Recognition of a Streptomyces DUF1905 protein by a nanobody

The target was a DUF1905 domain-containing protein from Streptomyces: MSIVTRLHIDNGELTVRLPWRWALAARRRTVRLPLRFVDEVRVEPNWWRAVRPRPDPGYRFRPGRWCVGEIKHTRGRDFIALRARGPALVVSTSGRQAPYTRLALSTADPEADAARIRQGAKT

The starting binder was a nanobody: QVQLQESGGGLVQAGGSLRLSCVASGRISSFSLMVWFRQAPGKERKFVAAIFQDDTRFAESVKGRFTISRDNAKNTVHLQMNSLKPEDTAVYYCHSLDFGTGNAYWGKGTQVTVSS

Backbone model:
Amino acid sequence: MSIVTRLHIDNGELTVRLPWRWALAARRRTVRLPLRFVDEVRVEPNWWRAVRPRPDPGYRFRPGRWCVGEIKHTRGRDFIALRARGPALVVSTSGRQAPYTRLALSTADPEADAARIRQGAKT
Amino acid sequence: QVQLQESGGGLVQAGGSLRLSCVASGRISSFSLMVWFRQAPGKERKFVAAIFQDDTRFAESVKGRFTISRDNAKNTVHLQMNSLKPEDTAVYYCHSLDFGTGNAYWGKGTQVTVSS
């Protein structure tokens, strides 16, 4: 069966819940992003294109199965949680206080999730 | 441990072509993303092109002029650069990221100089 992240939006905040194996690898169960930081939401058809390779310094990508972890760079950090197939939901942020510059996520219905996030960010 | 070695750089007149190669000393897995970056003097290192399995991605500034290919049997990635412009002048770096292990490697770079 598909192992993917689950998304919940409540009180202007996006919560990304990781499957347990991904949570072990990332050493965290959830990732949170206030919707006020959302700049753009798109669906990338090919998951690998959602991983933005970064030049040194600050680059970190943790070893493991599936692509789960952070890519730290000079402008901040991206959070990646990908099942290494299919499309990826990409959430870009703006503002210096944003906890992440990007989220790249595998979800069960990335188009529906993108629409929900876009709608939530308007309100 | 993987070492990446770039070759094929040099001096070429505007409008000309060069073919860069990146040879890995160890096996590049099918789960490796292979990327070309370039760095002009005084500028930050910038993405040029990437290949993963049979799929490719290019920076907008090189689309239609550059192509990228991969020969898994020879552990080699090529960057074919056509219709070169002076603004393509840079050190070109080969980079690999293995999505299965998280290991990443950089080559030492090869200089490309395009004269007008």

The site comprised a short target helix (Trp47, Trp48, Arg49), a proline-rich loop (Pro53 to Tyr59), and a stretch from Phe61 to Cys67. The binder's CDR2 met the helix, its framework covered the prolines, and CDR3 reached the tryptophans, Tyr59 and Phe61. Residues are numbered sequentially along each chain, not by an antibody scheme.

All structures and effects described here came from calculation, not experiment. Each variant was built from and compared with the incumbent, the best design so far, and was discarded unless otherwise stated. Replaced residues always belong to the binder.

1. With phenylalanine 99 changed to glycine and glycine 100 to glutamine, predicted binding was greatly reduced. Phe99, in CDR3, had lain against the target's Trp47, Trp48, Val51 and Cys67. No reliable pose emerged, plausibly because glycine left this hydrophobic patch uncovered.

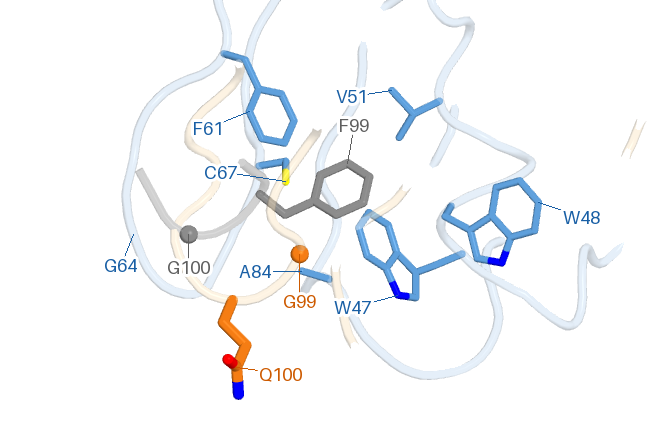
Phenylalanine 99 to glycine and glycine 100 to glutamine near target Trp47, Trp48 and Gly64, with old side chains gray, new ones orange and target residues blue. The close-ups each come from a single predicted structure, whose polar contacts are dashed; the description keeps to bonds found in a majority of the models.

2. Phenylalanine 99 to tyrosine, again with glycine 100 to glutamine, was disfavored by the calculation. The pose remained uncertain, but the loss was smaller than with glycine 99, suggesting that a ring preserved some nonpolar contact. The hydroxyl or the glutamine could explain the deficit.

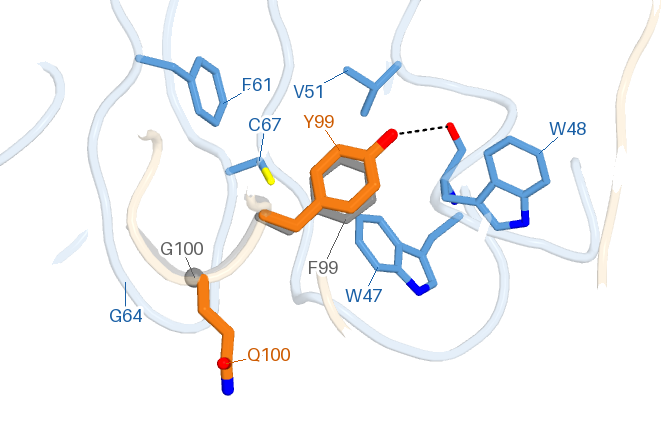
Phenylalanine 99 to tyrosine and glycine 100 to glutamine near target Trp47, Trp48 and Gly64.

3. Replacing aspartate 55 with threonine and leucine 97 with isoleucine gave much lower predicted affinity and no dependable pose. Asp55, in CDR2, had hydrogen-bonded to the target's Asn46 and Trp48 and formed a salt bridge with Arg49, which neutral threonine cannot do. Isoleucine may also have disturbed CDR3 packing against target Tyr59 and Phe61.

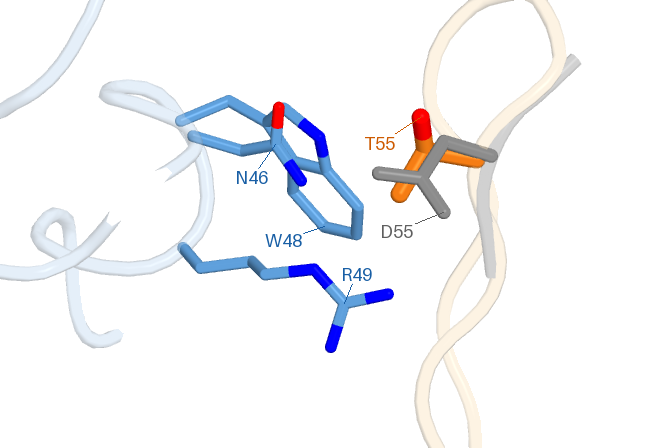
Aspartate 55 to threonine, overlaid on the earlier pose, with target Asn46, Trp48 and Arg49.

4. For leucine 33 to tyrosine with aspartate 55 to glutamate, the predicted effect was strongly negative. Both original residues had touched the target's Trp48, and both replacements were longer. Although the charge was conserved, the binder could not be placed reliably, perhaps through crowding.

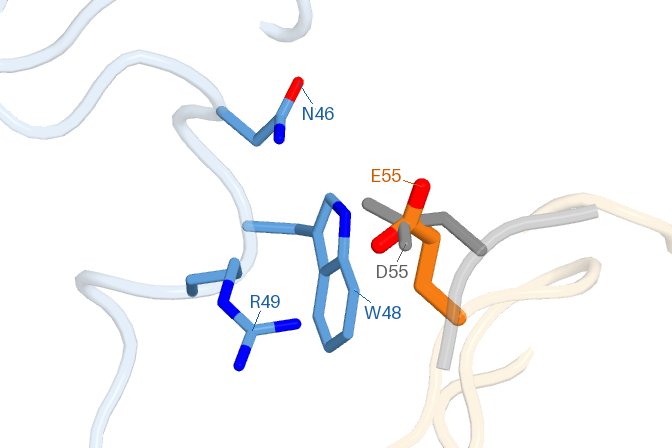
Aspartate 55 to glutamate beside target Asn46, Trp48 and Arg49.

5. Glycine 100 to glutamate with alanine 104 to tyrosine improved predicted binding. Gly100 had only grazed the target's Gly64, whereas Glu100 formed a salt bridge with Arg65, against which binder Phe31 now also packed. Position 104 exchanged packing on target Tyr59 for a slight touch on Arg60, and binder Leu97 lost Tyr59 and Phe61. The new charge pair may have offset these losses, though neither replacement was tested alone. This variant became the incumbent.

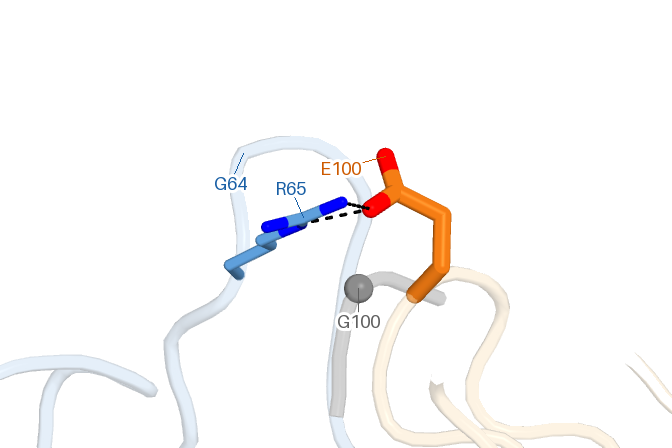
Glycine 100 to glutamate beside target Gly64 and Arg65.

6. Threonine 56 to phenylalanine with phenylalanine 99 to leucine was favored by the calculation. Position 56, in CDR2, kept its backbone hydrogen bond to the target's Arg49. Phe99 had been contacting Trp47, Trp48 and Phe61; the smaller leucine met Trp47 and Val51.

Binder Leu97 regained target Phe61, Trp106 reached Pro57, and Arg57 no longer lay near the like-charged target Arg52. Phe31's contact with Arg65 and the Glu100 salt bridge were lost, so the gain perhaps reflected better overall seating. This variant became the incumbent, carrying all four replacements.

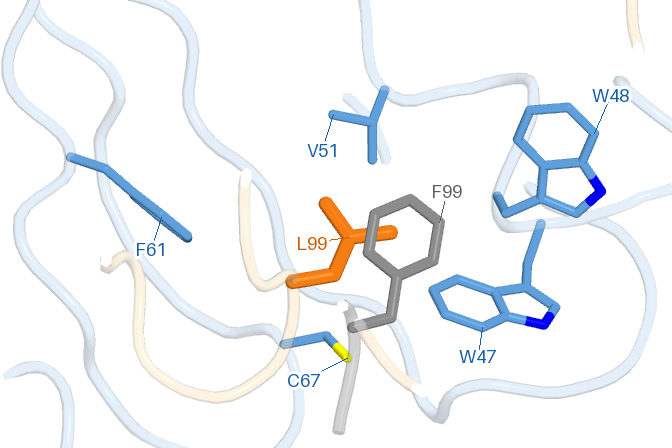
Phenylalanine 99 to leucine among target Trp47, Trp48, Val51 and Phe61.

7. Changing phenylalanine 52 to isoleucine and glycine 102 to methionine was expected to hurt severely. Phe52, in CDR2, had rested on the target's Trp47 and Trp48, while Gly102, in CDR3, skirted Phe61 and Pro63. The pose became indeterminate, possibly from losing the ring or crowding the loop.

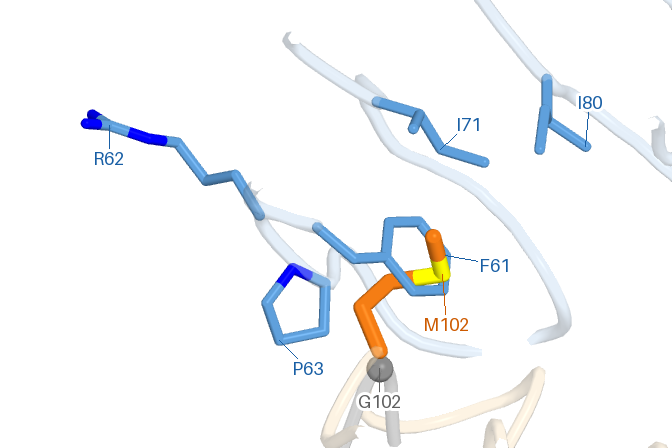
Glycine 102 to methionine, overlaid on the earlier pose, near target Phe61 and Pro63.

8. Alanine 50 to leucine with tyrosine 104 to valine sharply lowered predicted affinity, leaving no credible pose. In the incumbent, Tyr104 packed on the target's Tyr59 and hydrogen-bonded to its backbone; valine lacks both ring and hydroxyl. Ala50, in CDR2 at the edge of target Trp48, may have had little room to grow.

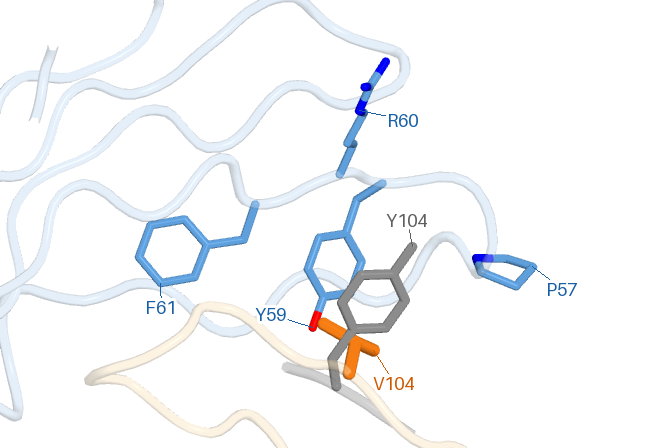
Tyrosine 104 to valine, overlaid on the earlier pose, near target Pro57 and Tyr59.

9. The calculation strongly disfavored phenylalanine 31 to lysine with alanine 50 to tyrosine. Phe31, in CDR1, had covered the target's Trp47, Cys67 and Ala84, a nonpolar surface ill suited to a charge. Bulk at position 50 was another possible cause, and no pose was established.

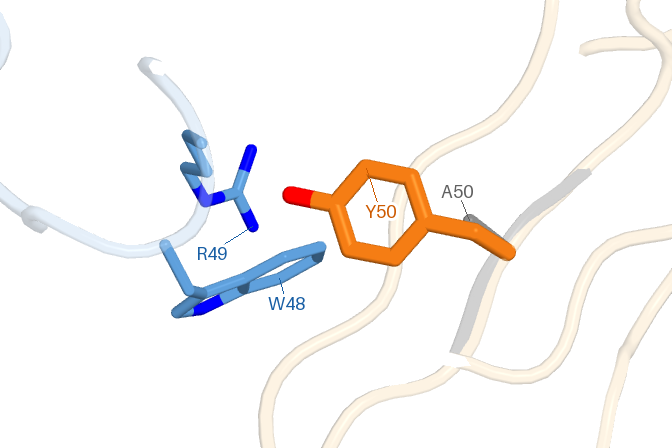
Alanine 50 to tyrosine, overlaid on the earlier pose, beside target Trp48 and Arg49.

10. Phenylalanine 52 to leucine with tyrosine 104 to threonine greatly reduced predicted binding. The pose was unresolved, presumably because rings had been removed from two separate patches, the target's tryptophan pair and its Tyr59.

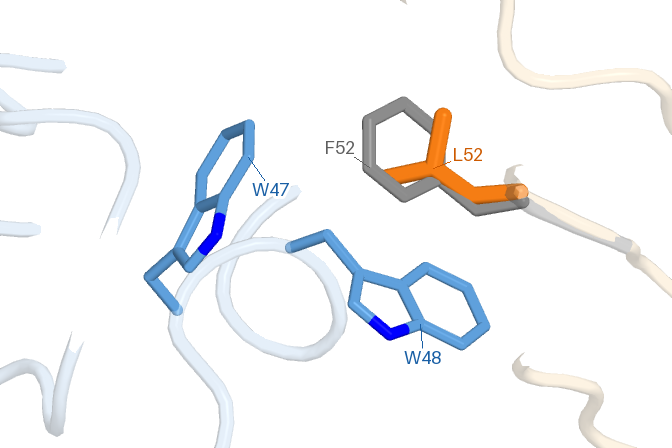
Phenylalanine 52 to leucine, overlaid on the earlier pose, beside target Trp47 and Trp48.

11. Phenylalanine 52 to arginine with glycine 102 to glutamine had a large negative predicted effect. Arginine can stack on tryptophan, but here it would bring positive charge toward a helix already bearing the target's Arg49. Without a trustworthy pose, its role could not be separated from the glutamine's.

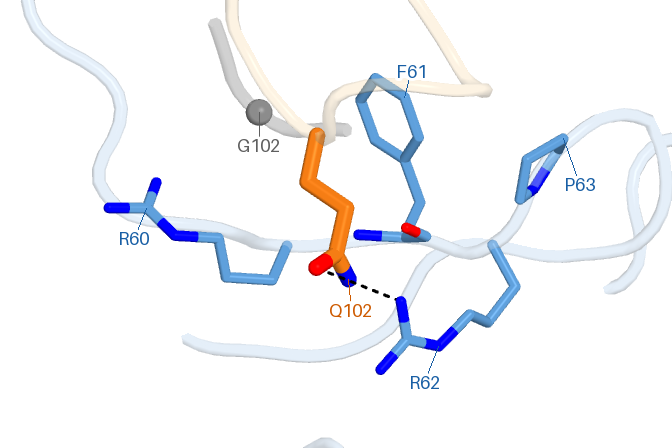
Glycine 102 to glutamine near target Phe61, Arg62 and Pro63.

12. With arginine 57 changed to threonine and glutamate 100 to tyrosine, predicted affinity was far lower. Thr57 still touched the target's Trp48 but lacked the arginine's hydrogen bond to the Arg49 backbone. Glu100 had brushed Arg65, Trp66 and Cys67, whereas tyrosine found no stable partner. The binder shifted, its Phe31 leaving Trp47 and Ala84 and its Val35 leaving Pro53, which suggested that an anchor had been lost.

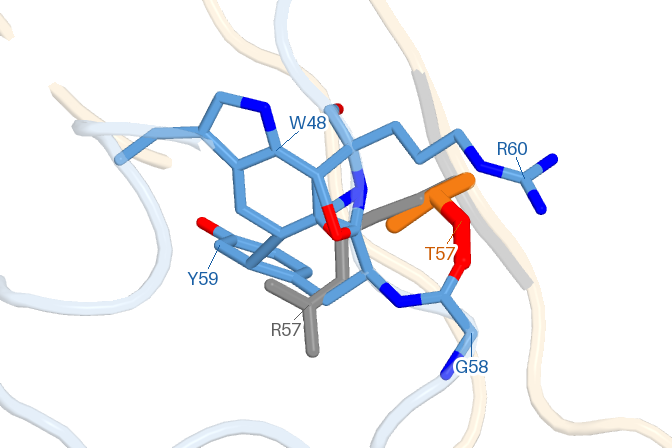
Arginine 57 to threonine, with the old binder overlaid on the new pose, near target Trp48 and Tyr59.

13. Phenylalanine 31 to leucine with leucine 97 to phenylalanine was expected to hurt considerably. Leu31 held none of the ring's contacts steadily. Phe97 touched the target's Tyr59 as well as Phe61, but binder Tyr104 lost its hold on Tyr59, and Trp106 lost Pro57. The new ring may have displaced its neighbors.

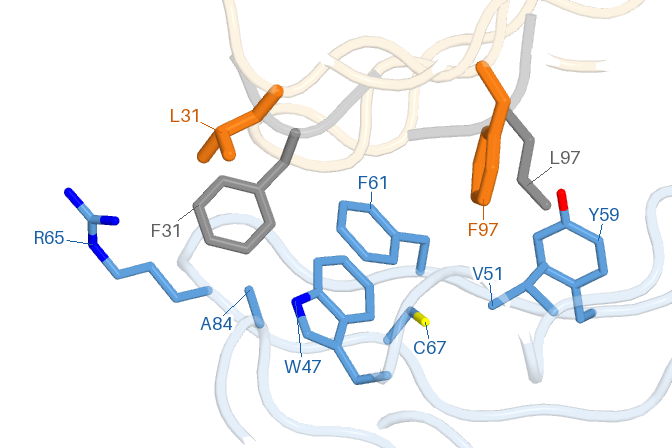
Leucine 97 to phenylalanine and phenylalanine 31 to leucine, with target Trp47, Tyr59 and Phe61.

14. Predicted binding fell steeply for phenylalanine 52 to methionine with tyrosine 104 to phenylalanine. Met52 retained the target's Trp48 but not Trp47. Phe104, lacking the hydroxyl, left Tyr59 for Pro57. Binder Asp55 also lost its hydrogen bond to Trp48, and His95 its packing on Tyr59, so both patches appeared to loosen.

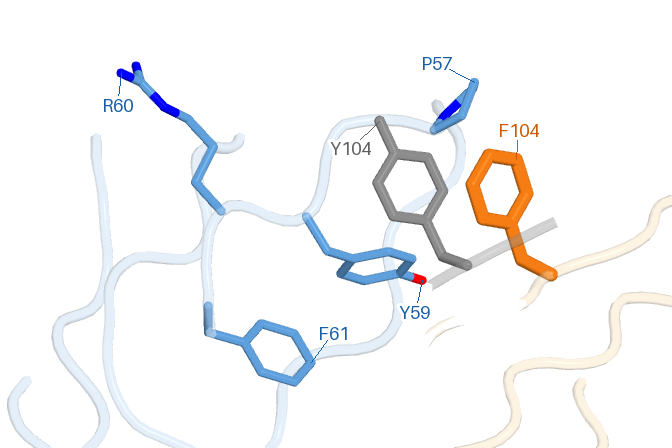
Tyrosine 104 to phenylalanine near target Pro57 and Tyr59.

15. Aspartate 55 to glutamate with glycine 102 to phenylalanine was heavily disfavored by the calculation, and no firm pose resulted. As in variant 4, the longer acid may have missed the geometry required by the target's Asn46, Trp48 and Arg49. A ring at position 102 could equally have crowded target Phe61 and Pro63.

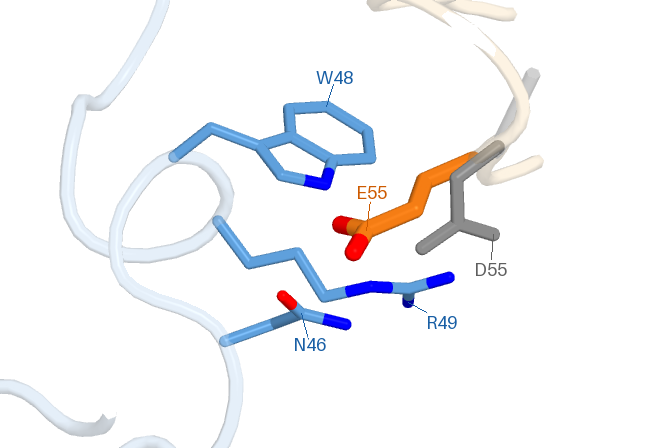
Aspartate 55 to glutamate, overlaid on the earlier pose, with target Asn46, Trp48 and Arg49.

16. Phenylalanine 52 to tyrosine, with phenylalanine 56 returned to threonine, gave much lower predicted affinity. Tyr52 still met both target tryptophans, and Thr56 kept the backbone bond to Arg49. Binder Phe31 lost Trp47 and Ala84, but the contacts at the replaced positions did not explain the decline.

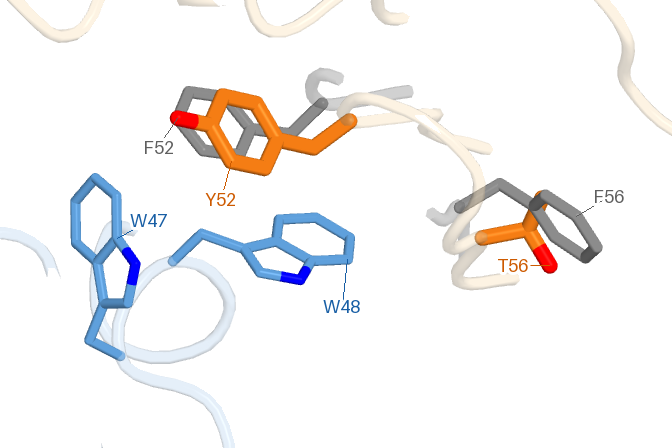
Phenylalanine 52 to tyrosine and phenylalanine 56 to threonine, with target Trp47 and Trp48.

17. The predicted effect of phenylalanine 56 to isoleucine with leucine 99 to tyrosine was markedly negative. The backbone bond to the target's Arg49 persisted. Tyr99 touched Trp47, Trp48 and Phe61 but not Val51, and binder Ala50 gained Trp48. However, Phe31 lost Trp47, Val35 lost Pro53, and His95 lost its hydrogen bond to Tyr59, suggesting local gains at the expense of overall fit.

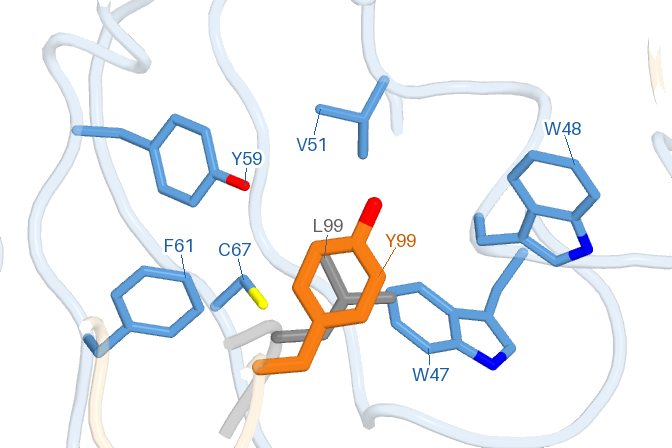
Leucine 99 to tyrosine among target Trp47, Trp48, Val51 and Phe61.

18. Alanine 50 to tryptophan with aspartate 98 to alanine substantially reduced predicted binding and yielded no convincing pose. Asp98, in CDR3, had made only marginal contact with the target's Phe61, though it may have shaped the loop. Crowding near target Trp48 would fit all three enlargements of position 50.

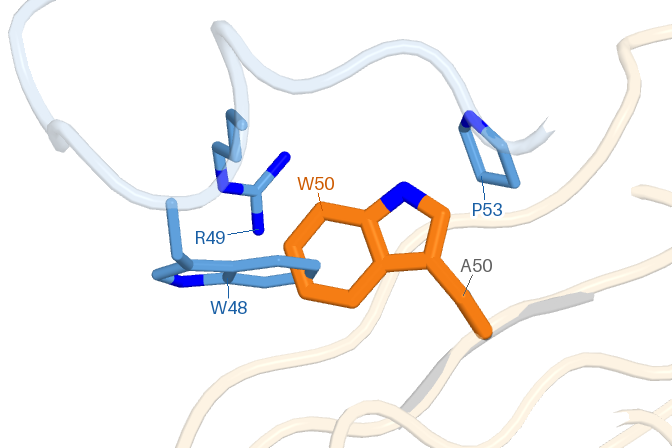
Alanine 50 to tryptophan, overlaid on the earlier pose, near target Trp48, Arg49 and Pro53.

Variant 6 was the best design overall, with a confidently modelled interface and predicted binding far above that of the starting nanobody. It carried Phe56, Leu99, Glu100 and Tyr104: QVQLQESGGGLVQAGGSLRLSCVASGRISSFSLMVWFRQAPGKERKFVAAIFQDDFRFAESVKGRFTISRDNAKNTVHLQMNSLKPEDTAVYYCHSLDLETGNYYWGKGTQVTVSS

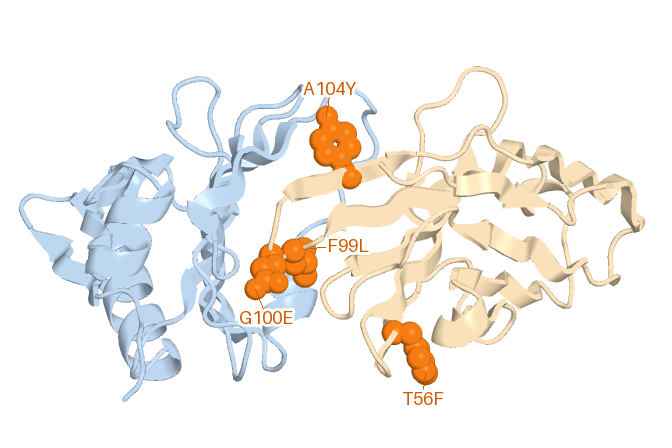
The final complex, with the target pale blue, the binder pale orange and side chains differing from the start as orange spheres.

Because replacements came in pairs, individual preferences remain inferences. The predictions favored a hydrophobic enclosure of the target's Trp47 and Trp48, formed by binder Phe31, Leu33, Phe52 and Leu99. Beside it, they favored a short acid at position 55 for target Asn46, Trp48 and Arg49, and arginine at 57 for the Arg49 backbone. Phenylalanine 56 and glutamate 100 belonged to the best combination, although their final contacts did not show why.

At the second patch, the predictions favored tyrosine 104 and leucine 97 against target Tyr59 and Phe61. Binder His95 also held Tyr59, while Val35, Phe37, Arg45, Phe47 and Trp106 covered the proline loop; none of these six was varied. The predictions disfavored variants that enlarged Ala50 or Gly102, replaced Phe31, Phe52, Asp55 or Tyr104 even conservatively, or put glycine or tyrosine at position 99.